# Side-chain replacements in a nanobody designed against cytokinin riboside 5'-monophosphate phosphoribohydrolase

Target, cytokinin riboside 5'-monophosphate phosphoribohydrolase: MRRVCVFCGSSMGLSPVYAEAAAALGKLLAQRGIGLVYGGASVGTMGAVADAALAAGGEVIGVIPEALSSVEIAHGGLSELHVVADMHQRKAKMAALSDGFLALPGGAGTLEELFEVWTWAQLGLHGKPIGLVDVAGYYRGLVDFADHMVTEGFLGAGYRDLLLVDADVSALLDRFAEYEPPAPPKWS

Starting nanobody, numbered sequentially along the chain: EVQLVESGGGVVQPGGSLRLSCAASGSSISLSLMAWYRQAPGKQRELVALINIDGRTNSADSVKGRFTISRVNAKDTVYLQMNSLRPEDTALYYCYMLQNERGEVLEYWGQGTLVTVSS

Predicted complex (target, then binder):
Amino acid sequence: MRRVCVFCGSSMGLSPVYAEAAAALGKLLAQRGIGLVYGGASVGTMGAVADAALAAGGEVIGVIPEALSSVEIAHGGLSELHVVADMHQRKAKMAALSDGFLALPGGAGTLEELFEVWTWAQLGLHGKPIGLVDVAGYYRGLVDFADHMVTEGFLGAGYRDLLLVDADVSALLDRFAEYEPPAPPKWS
Amino acid sequence: EVQLVESGGGVVQPGGSLRLSCAASGSSISLSLMAWYRQAPGKQRELVALINIDGRTNSADSVKGRFTISRVNAKDTVYLQMNSLRPEDTALYYCYMLQNERGEVLEYWGQGTLVTVSS
């Protein structure tokens, strides 16, 4: 596993626990020799994960749309920064550079990114692992609703199982290292 | 406009080899699932092999060990190396591309290249 894409927010949230988890993730990726791919911003938990990875000597690659560069304040100290035309190209580039995806706590934009790669996995477009970092129970409601989708017949149990959930980032990365994607839909 | 153009079909004896090529234009293949399908006369189109965006491949049992799909994203080209060809491999071979763009599933098909395996 060479690189992991991290989806996270442009804000810090109301508790210091979110920034602390972002920094811990950035440090852990660098200590494991895993490159960080992220949104390229210097603000919020995006900045926290990037700064921590860089401080620990890690590779950090950012991808930021030109129109958002001033609002998110593009990070000036990254290993690489890719400026792209729009959010569509941002998500596509981040996915292409990455061997797996992690979502930290964040808002609707973070969830949009998560749901896109989760949908891509269902379609068989990629076989990369997807993890949801449940910091301080932030994602309990989302996981409960995803399970509810399965119960109500709107989501297959196998599709739900593509989403790995843990509060322990080290455990998620261990599961990523062992990950075996299911057969593409055309064969199963 | 996205176009897929297949080439490399022809007539070959049993046990022979062919390499099919599929050149894409109007879109990069780097974030696309690419596949080869085939349709023999009087039969339904069937999936032969696929390759996803991370390079992981799957093949139909009937061609496993004989056919290899590959991609060169820098050339926007997908290949099907066909070895140990058999008469039952005779078919029109189609290139297929699947994308998901802004939540929309986009599918593209080539016009096909004919492979005939006969003595």

All structures and outcomes were computed by structure prediction, and none was tested experimentally.

## L31->V/Q99->M/E104->L

In the starting nanobody, the first parent, L31 of CDR1 rested against target A92, while Q99 and E104 of CDR3 had no persistent contacts. Replacing all three was predicted to be deleterious. The mutant could not be placed confidently, which left the cause unresolved.

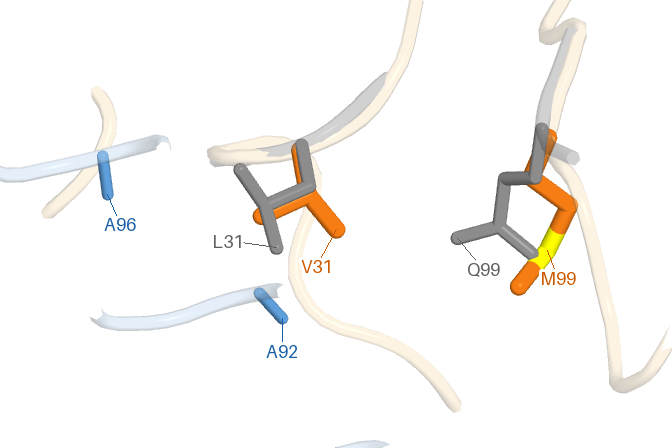
L31->V/Q99->M overlaid on the parent's pose, with old side chains gray, new ones orange and target A92 and A96 blue. In every panel, a dashed line is a polar contact in that particular model; a bond that most other predictions lack is treated as absent in the text.

## L31->V/I53->M/N58->L

This mutant combined V31 with two CDR2 replacements. I53 had packed against target L125 and H126, with a main-chain hydrogen bond to L125, and N58 had lain against target P184 and W187. The combination was inferior by the score. No reliable pose emerged to show which replacement mattered.

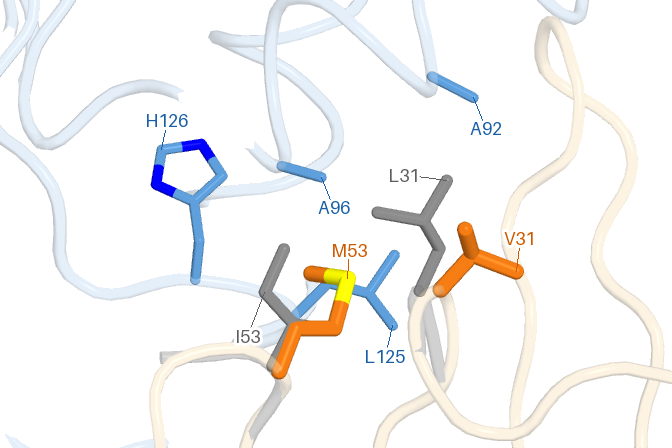
I53->M/L31->V overlaid on the parent's pose, near target A92, L125 and H126.

## L31->V/N58->L/E104->L

Here the nanobody's contacts with target A92 (L31) and with P184 and W187 (N58) were altered alongside the unengaged E104. A weaker binder was expected. Its placement was uncertain, and the contacts offered no explanation.

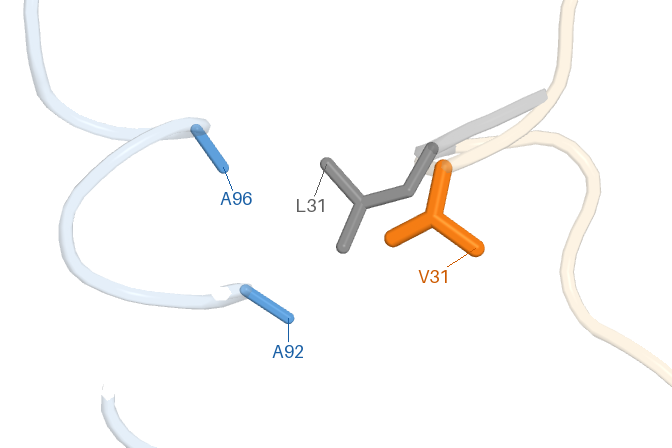
L31->V overlaid on the parent's pose, beside target A92 and A96.

## L31->I/R56->F

L31, next to target A92, became its branched isomer, and R56 of CDR2, which leaned on target P181, became aromatic. The pair was predicted to be deleterious and gave no dependable pose. Losing a flexible, charged side chain at 56 may have contributed, but this was not tested alone.

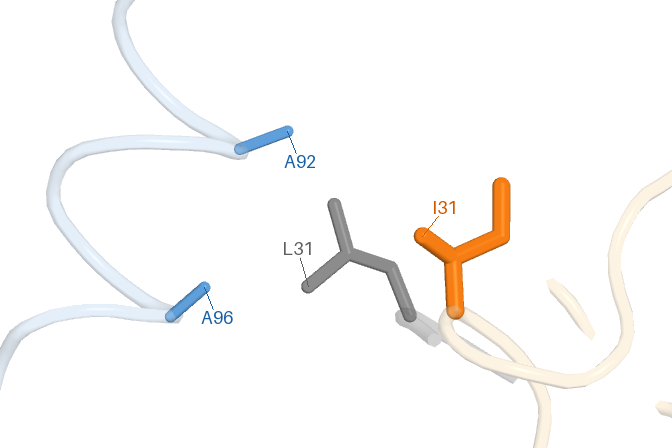
L31->I beside target A92 and A96.

## L31->V/I53->M/Y96->R

Replacements at L31, beside target A92, and I53, on target L125 and H126, were joined by one at Y96, a CDR3 residue without a lasting contact. This mutant was superior by the score and became the parent.

V31 touched target W120 as well as A92. M53 kept the contacts of isoleucine and reached target A95, plausibly through its longer, flexible side chain. R96 hydrogen-bonded to the backbone of target S188. Elsewhere, nanobody D54 gained a salt bridge with K128 and N58 a hydrogen bond to the P184 backbone, while L47 and L50 left W187. Because V31 and M53 had also occurred together in an inferior mutant, their value appeared to depend on the accompanying replacement.

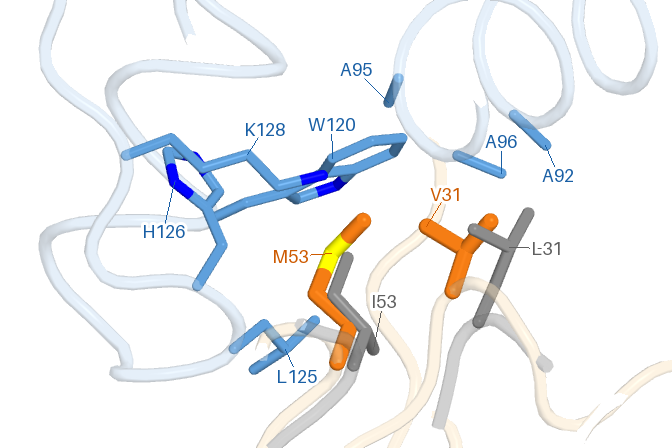
I53->M/L31->V among target A92, A95, W120, L125 and H126.

## L50->Y/T57->W

In CDR2, L50 packed against target P184 and K186, and T57 grazed A183 and P184. With both made aromatic, the nanobody was expected to be a much weaker binder. No trustworthy pose remained, perhaps because the rings crowded the target's C-terminal segment.

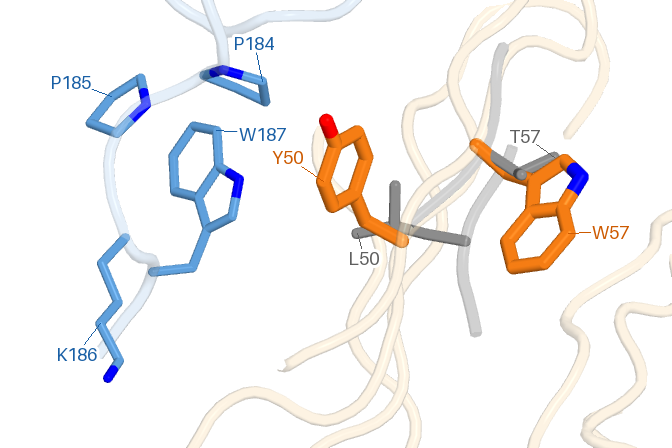
L50->Y/T57->W beside target P184 to W187.

## L98->Y/R102->I

These replacements fell in CDR3, where L98 contacted target W187 and R102 made a backbone hydrogen bond to target E116. They proved far inferior by the score, and the complex was not confidently modelled. Added bulk at 98 or the loss of positive charge near E116 could have been responsible.

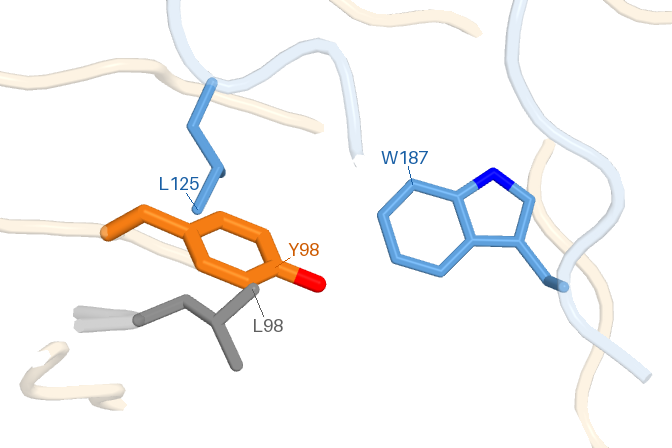
L98->Y near target L125 and W187.

## S32->A/N58->L/V105->P

Nanobody S32 had no regular partner, N58 hydrogen-bonded to the backbone of target P184 and touched K186, and V105 brushed target L123. The triple replacement was predicted to be strongly deleterious. Leucine could not supply the side-chain hydrogen bonding of asparagine, but without a credible pose the cause stayed open.

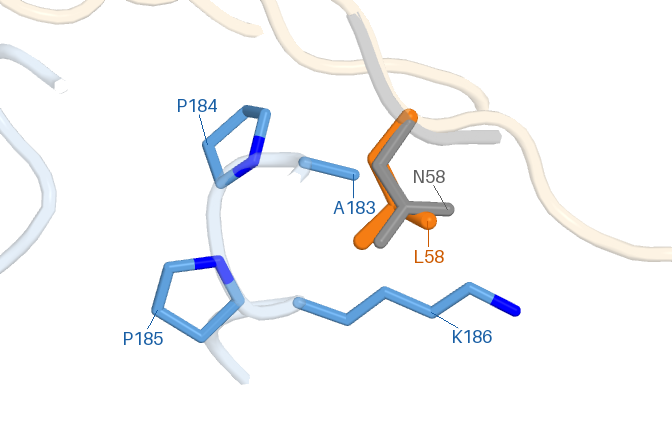
N58->L overlaid on the parent's pose, along target A183 to K186.

## V31->F/D54->Y/S59->Y

Nanobody V31 sat against target A92 and W120, and S59 made a backbone hydrogen bond to K186. D54 packed on target H126 and K128, hydrogen-bonded to the G127 backbone and formed a salt bridge with K128. Aromatic residues at all three positions gave a far weaker expected binder with no settled pose. Steric crowding and loss of the salt bridge were both plausible causes.

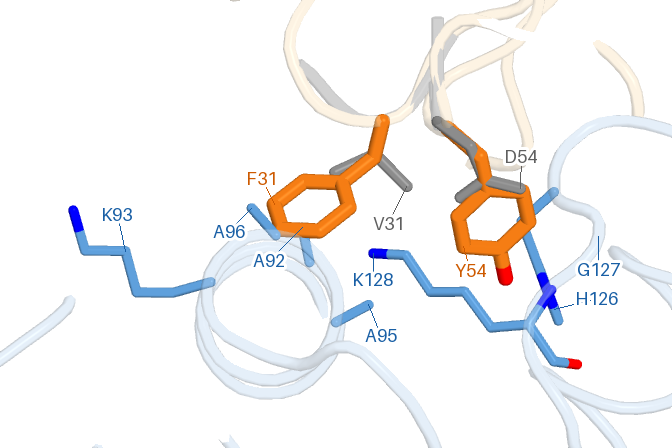
D54->Y/V31->F overlaid on the parent's pose, near target A92, A95 and H126 to K128.

## V31->T/N100->F/E101->V

Besides V31, on target A92 and W120, this mutant altered two CDR3 residues. N100 packed against target W120 and L123, with a backbone hydrogen bond to W120, and E101 lightly touched H88 and E116. By the score, the mutant was markedly inferior, and its orientation was uncertain. A hydroxyl at 31 may have suited the nonpolar patch poorly, or a ring at 100 may have been too large.

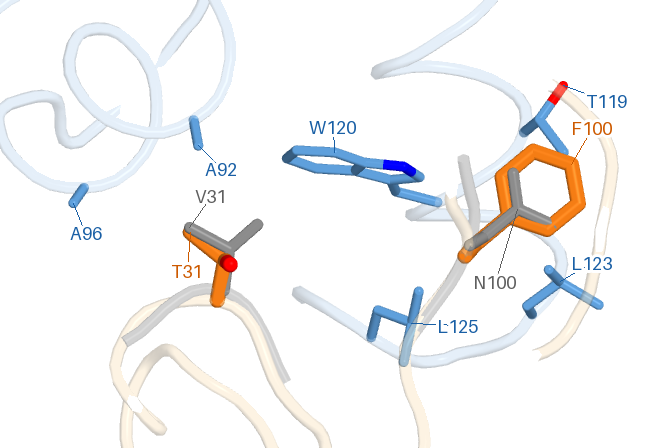
N100->F/V31->T near target A92, W120, L123 and L125.

## D54->Q/S59->P/N100->L

The nanobody residues replaced were D54, paired with target K128, S59, hydrogen-bonded to K186, and N100, lying against W120 and L123. The predicted effect was severely deleterious, with no reliable pose. Glutamine removed the charge and proline the backbone NH, so several polar interactions may have been lost together.

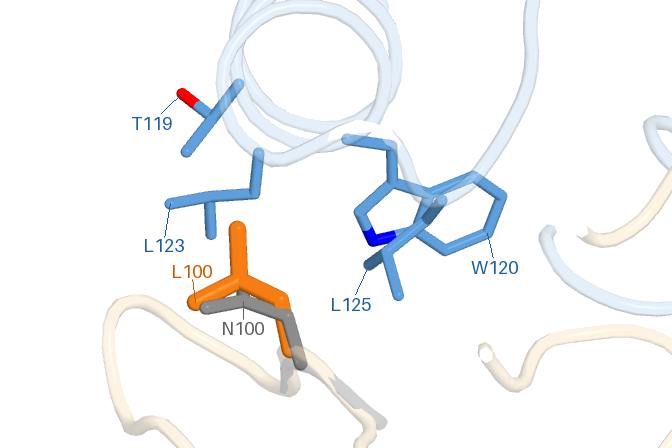
N100->L beside target T119, W120, L123 and L125.

## D54->Q/R96->G/N100->F

Nanobody D54 and N100, facing target K128 and W120 respectively, were replaced together with R96, which bonded to the backbone of target S188. This mutant was expected to bind far more weakly and could not be positioned with confidence. It shared with other strongly deleterious mutants a neutral residue at 54 and a larger one at 100, although neither effect was isolated.

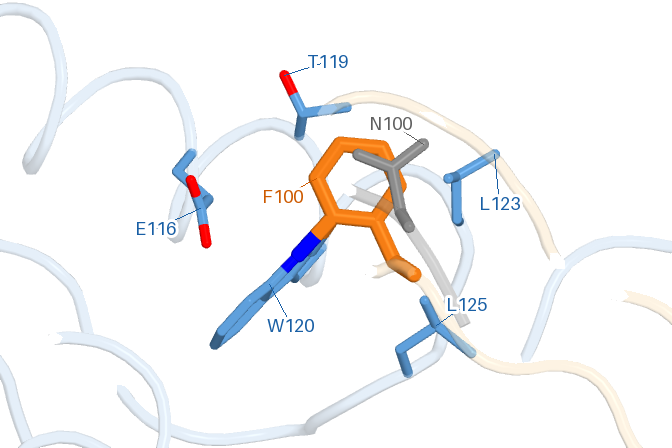
N100->F near target E116, W120, L123 and L125.

## N58->L/N100->A/V105->P

In the parent, N58 bonded to the backbone of target P184, N100 engaged W120 and L123, and V105 skimmed L123. Replacing them was predicted to be beneficial, and all three replacements were carried forward.

L58 packed on target P184, A100 only grazed W120, L123 and L125, and P105 retained a light contact with L123. Nanobody A35 and L98 gained contacts with W187 and L125 respectively, while L47 and S59 lost theirs with K186. Nanobody K64 also no longer lay near the like-charged K186.

L58 and P105 had been strongly deleterious alongside S32->A in the same parent. The difference therefore lay in keeping S32, introducing A100, or both. A small residue at 100 may have let CDR3 settle more comfortably against the target helix.

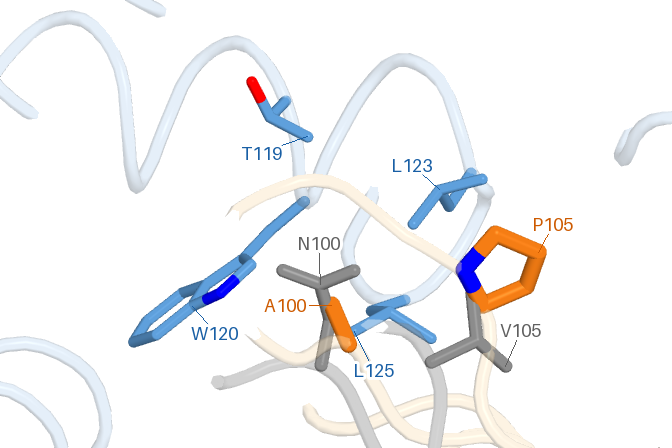
N100->A/V105->P beside target T119, W120, L123 and L125.

## G55->R/R96->Y/E101->D

Nanobody G55 and E101 now lacked consistent contacts, whereas R96, here returned to tyrosine, lay against target W187. The mutant was expected to be a stronger binder and took over as the parent.

Y96 both packed against and hydrogen-bonded to target K186, as suited a ring with a hydroxyl beside a long, polar-tipped side chain. Contact with target W187 passed from nanobody L33, A35 and L98 to L47 and L50, and L33 met P184. R55 and D101 made no steady contacts, so tyrosine was the likeliest contributor, although it was not tested separately.

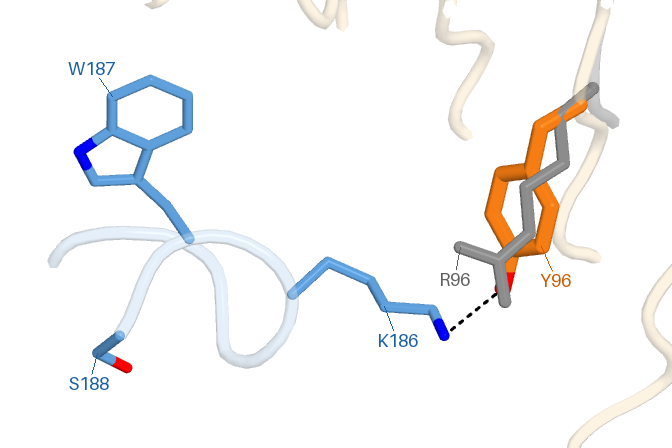
R96->Y beside target K186, W187 and S188.

## L50->F/S59->E/E107->R

Nanobody L50 packed on target W187, S59 touched it lightly, and E107 formed a salt bridge with target K186. Their joint replacement was far inferior by the score.

F50 contacted P184 instead of W187, and neither E59 nor R107 engaged the target steadily. Nanobody Y96 also lost K186, and L33 lost P184. Charge reversal at 107 probably disfavored the nearby lysine, while the ring at 50 may have displaced the target's tail.

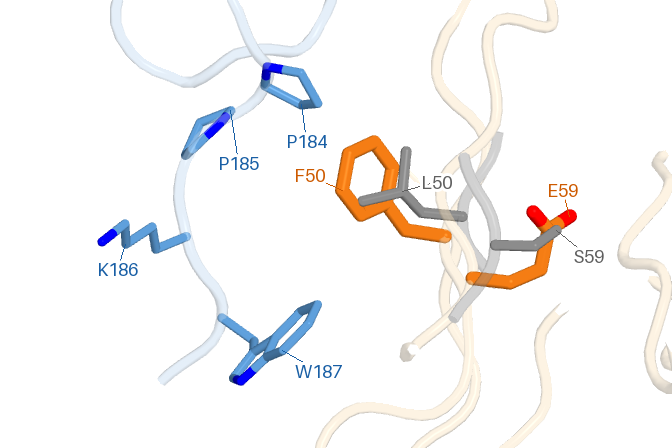
L50->F/S59->E near target P184 to W187.

## M34->L/L58->F

M34 of CDR1 had no stable contact, and L58 of CDR2 lay against target P184 and W187. The two replacements were predicted to be beneficial and were retained.

F58 kept both contacts and added target A183, suggesting that its broad ring covered this nonpolar stretch better. Nanobody R56 gained hydrogen bonds to the backbone of P181 and P182, and L33 reached K186. L34 remained unengaged, though an indirect effect could not be excluded.

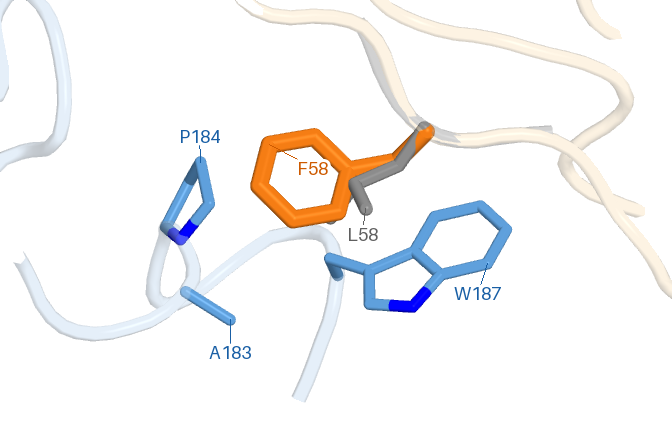
L58->F against target A183, P184 and W187.

## The final design and the target's preferences

The last mutant was the best overall, far superior to the starting nanobody by the score, and its interface was predicted with confidence.

Final sequence: EVQLVESGGGVVQPGGSLRLSCAASGSSISVSLLAWYRQAPGKQRELVALINMDRRTFSADSVKGRFTISRVNAKDTVYLQMNSLRPEDTALYYCYMLQADRGEPLEYWGQGTLVTVSS

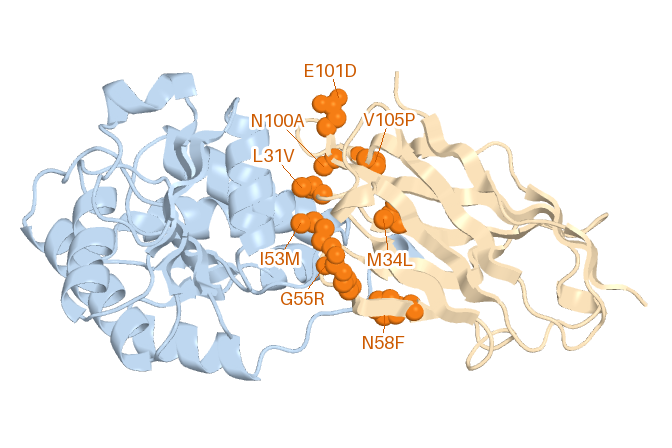
The final complex, with the target pale blue, the nanobody pale orange and side chains differing from the start as orange spheres.

The predictions favored nonpolar coverage of the target surface around A92, W120, L123, L125 and H126, supplied by nanobody V31, M53, L98 and P105, with a small alanine at 100. At the adjoining target loop, they favored a main-chain hydrogen bond from nanobody position 53 to L125 and an acidic residue at 54 to engage G127 and K128.

Along the target's tail, the favored arrangement placed nanobody R56 at the backbone of P181 and P182, an aromatic residue at 58 over A183, P184 and W187, and leucines at 33, 47 and 50 against P184, K186 and W187. Target K186 was further met by nanobody Y96 and the negative charge of E107.

The predictions disfavored mutants with aromatic residues at nanobody positions 31, 50, 56 or 98, larger residues at 100, or loss of the acid at 54 or 107. Every mutant carried several replacements, and some replacements appeared in both superior and inferior designs, so these preferences applied to combinations more firmly than to any single residue.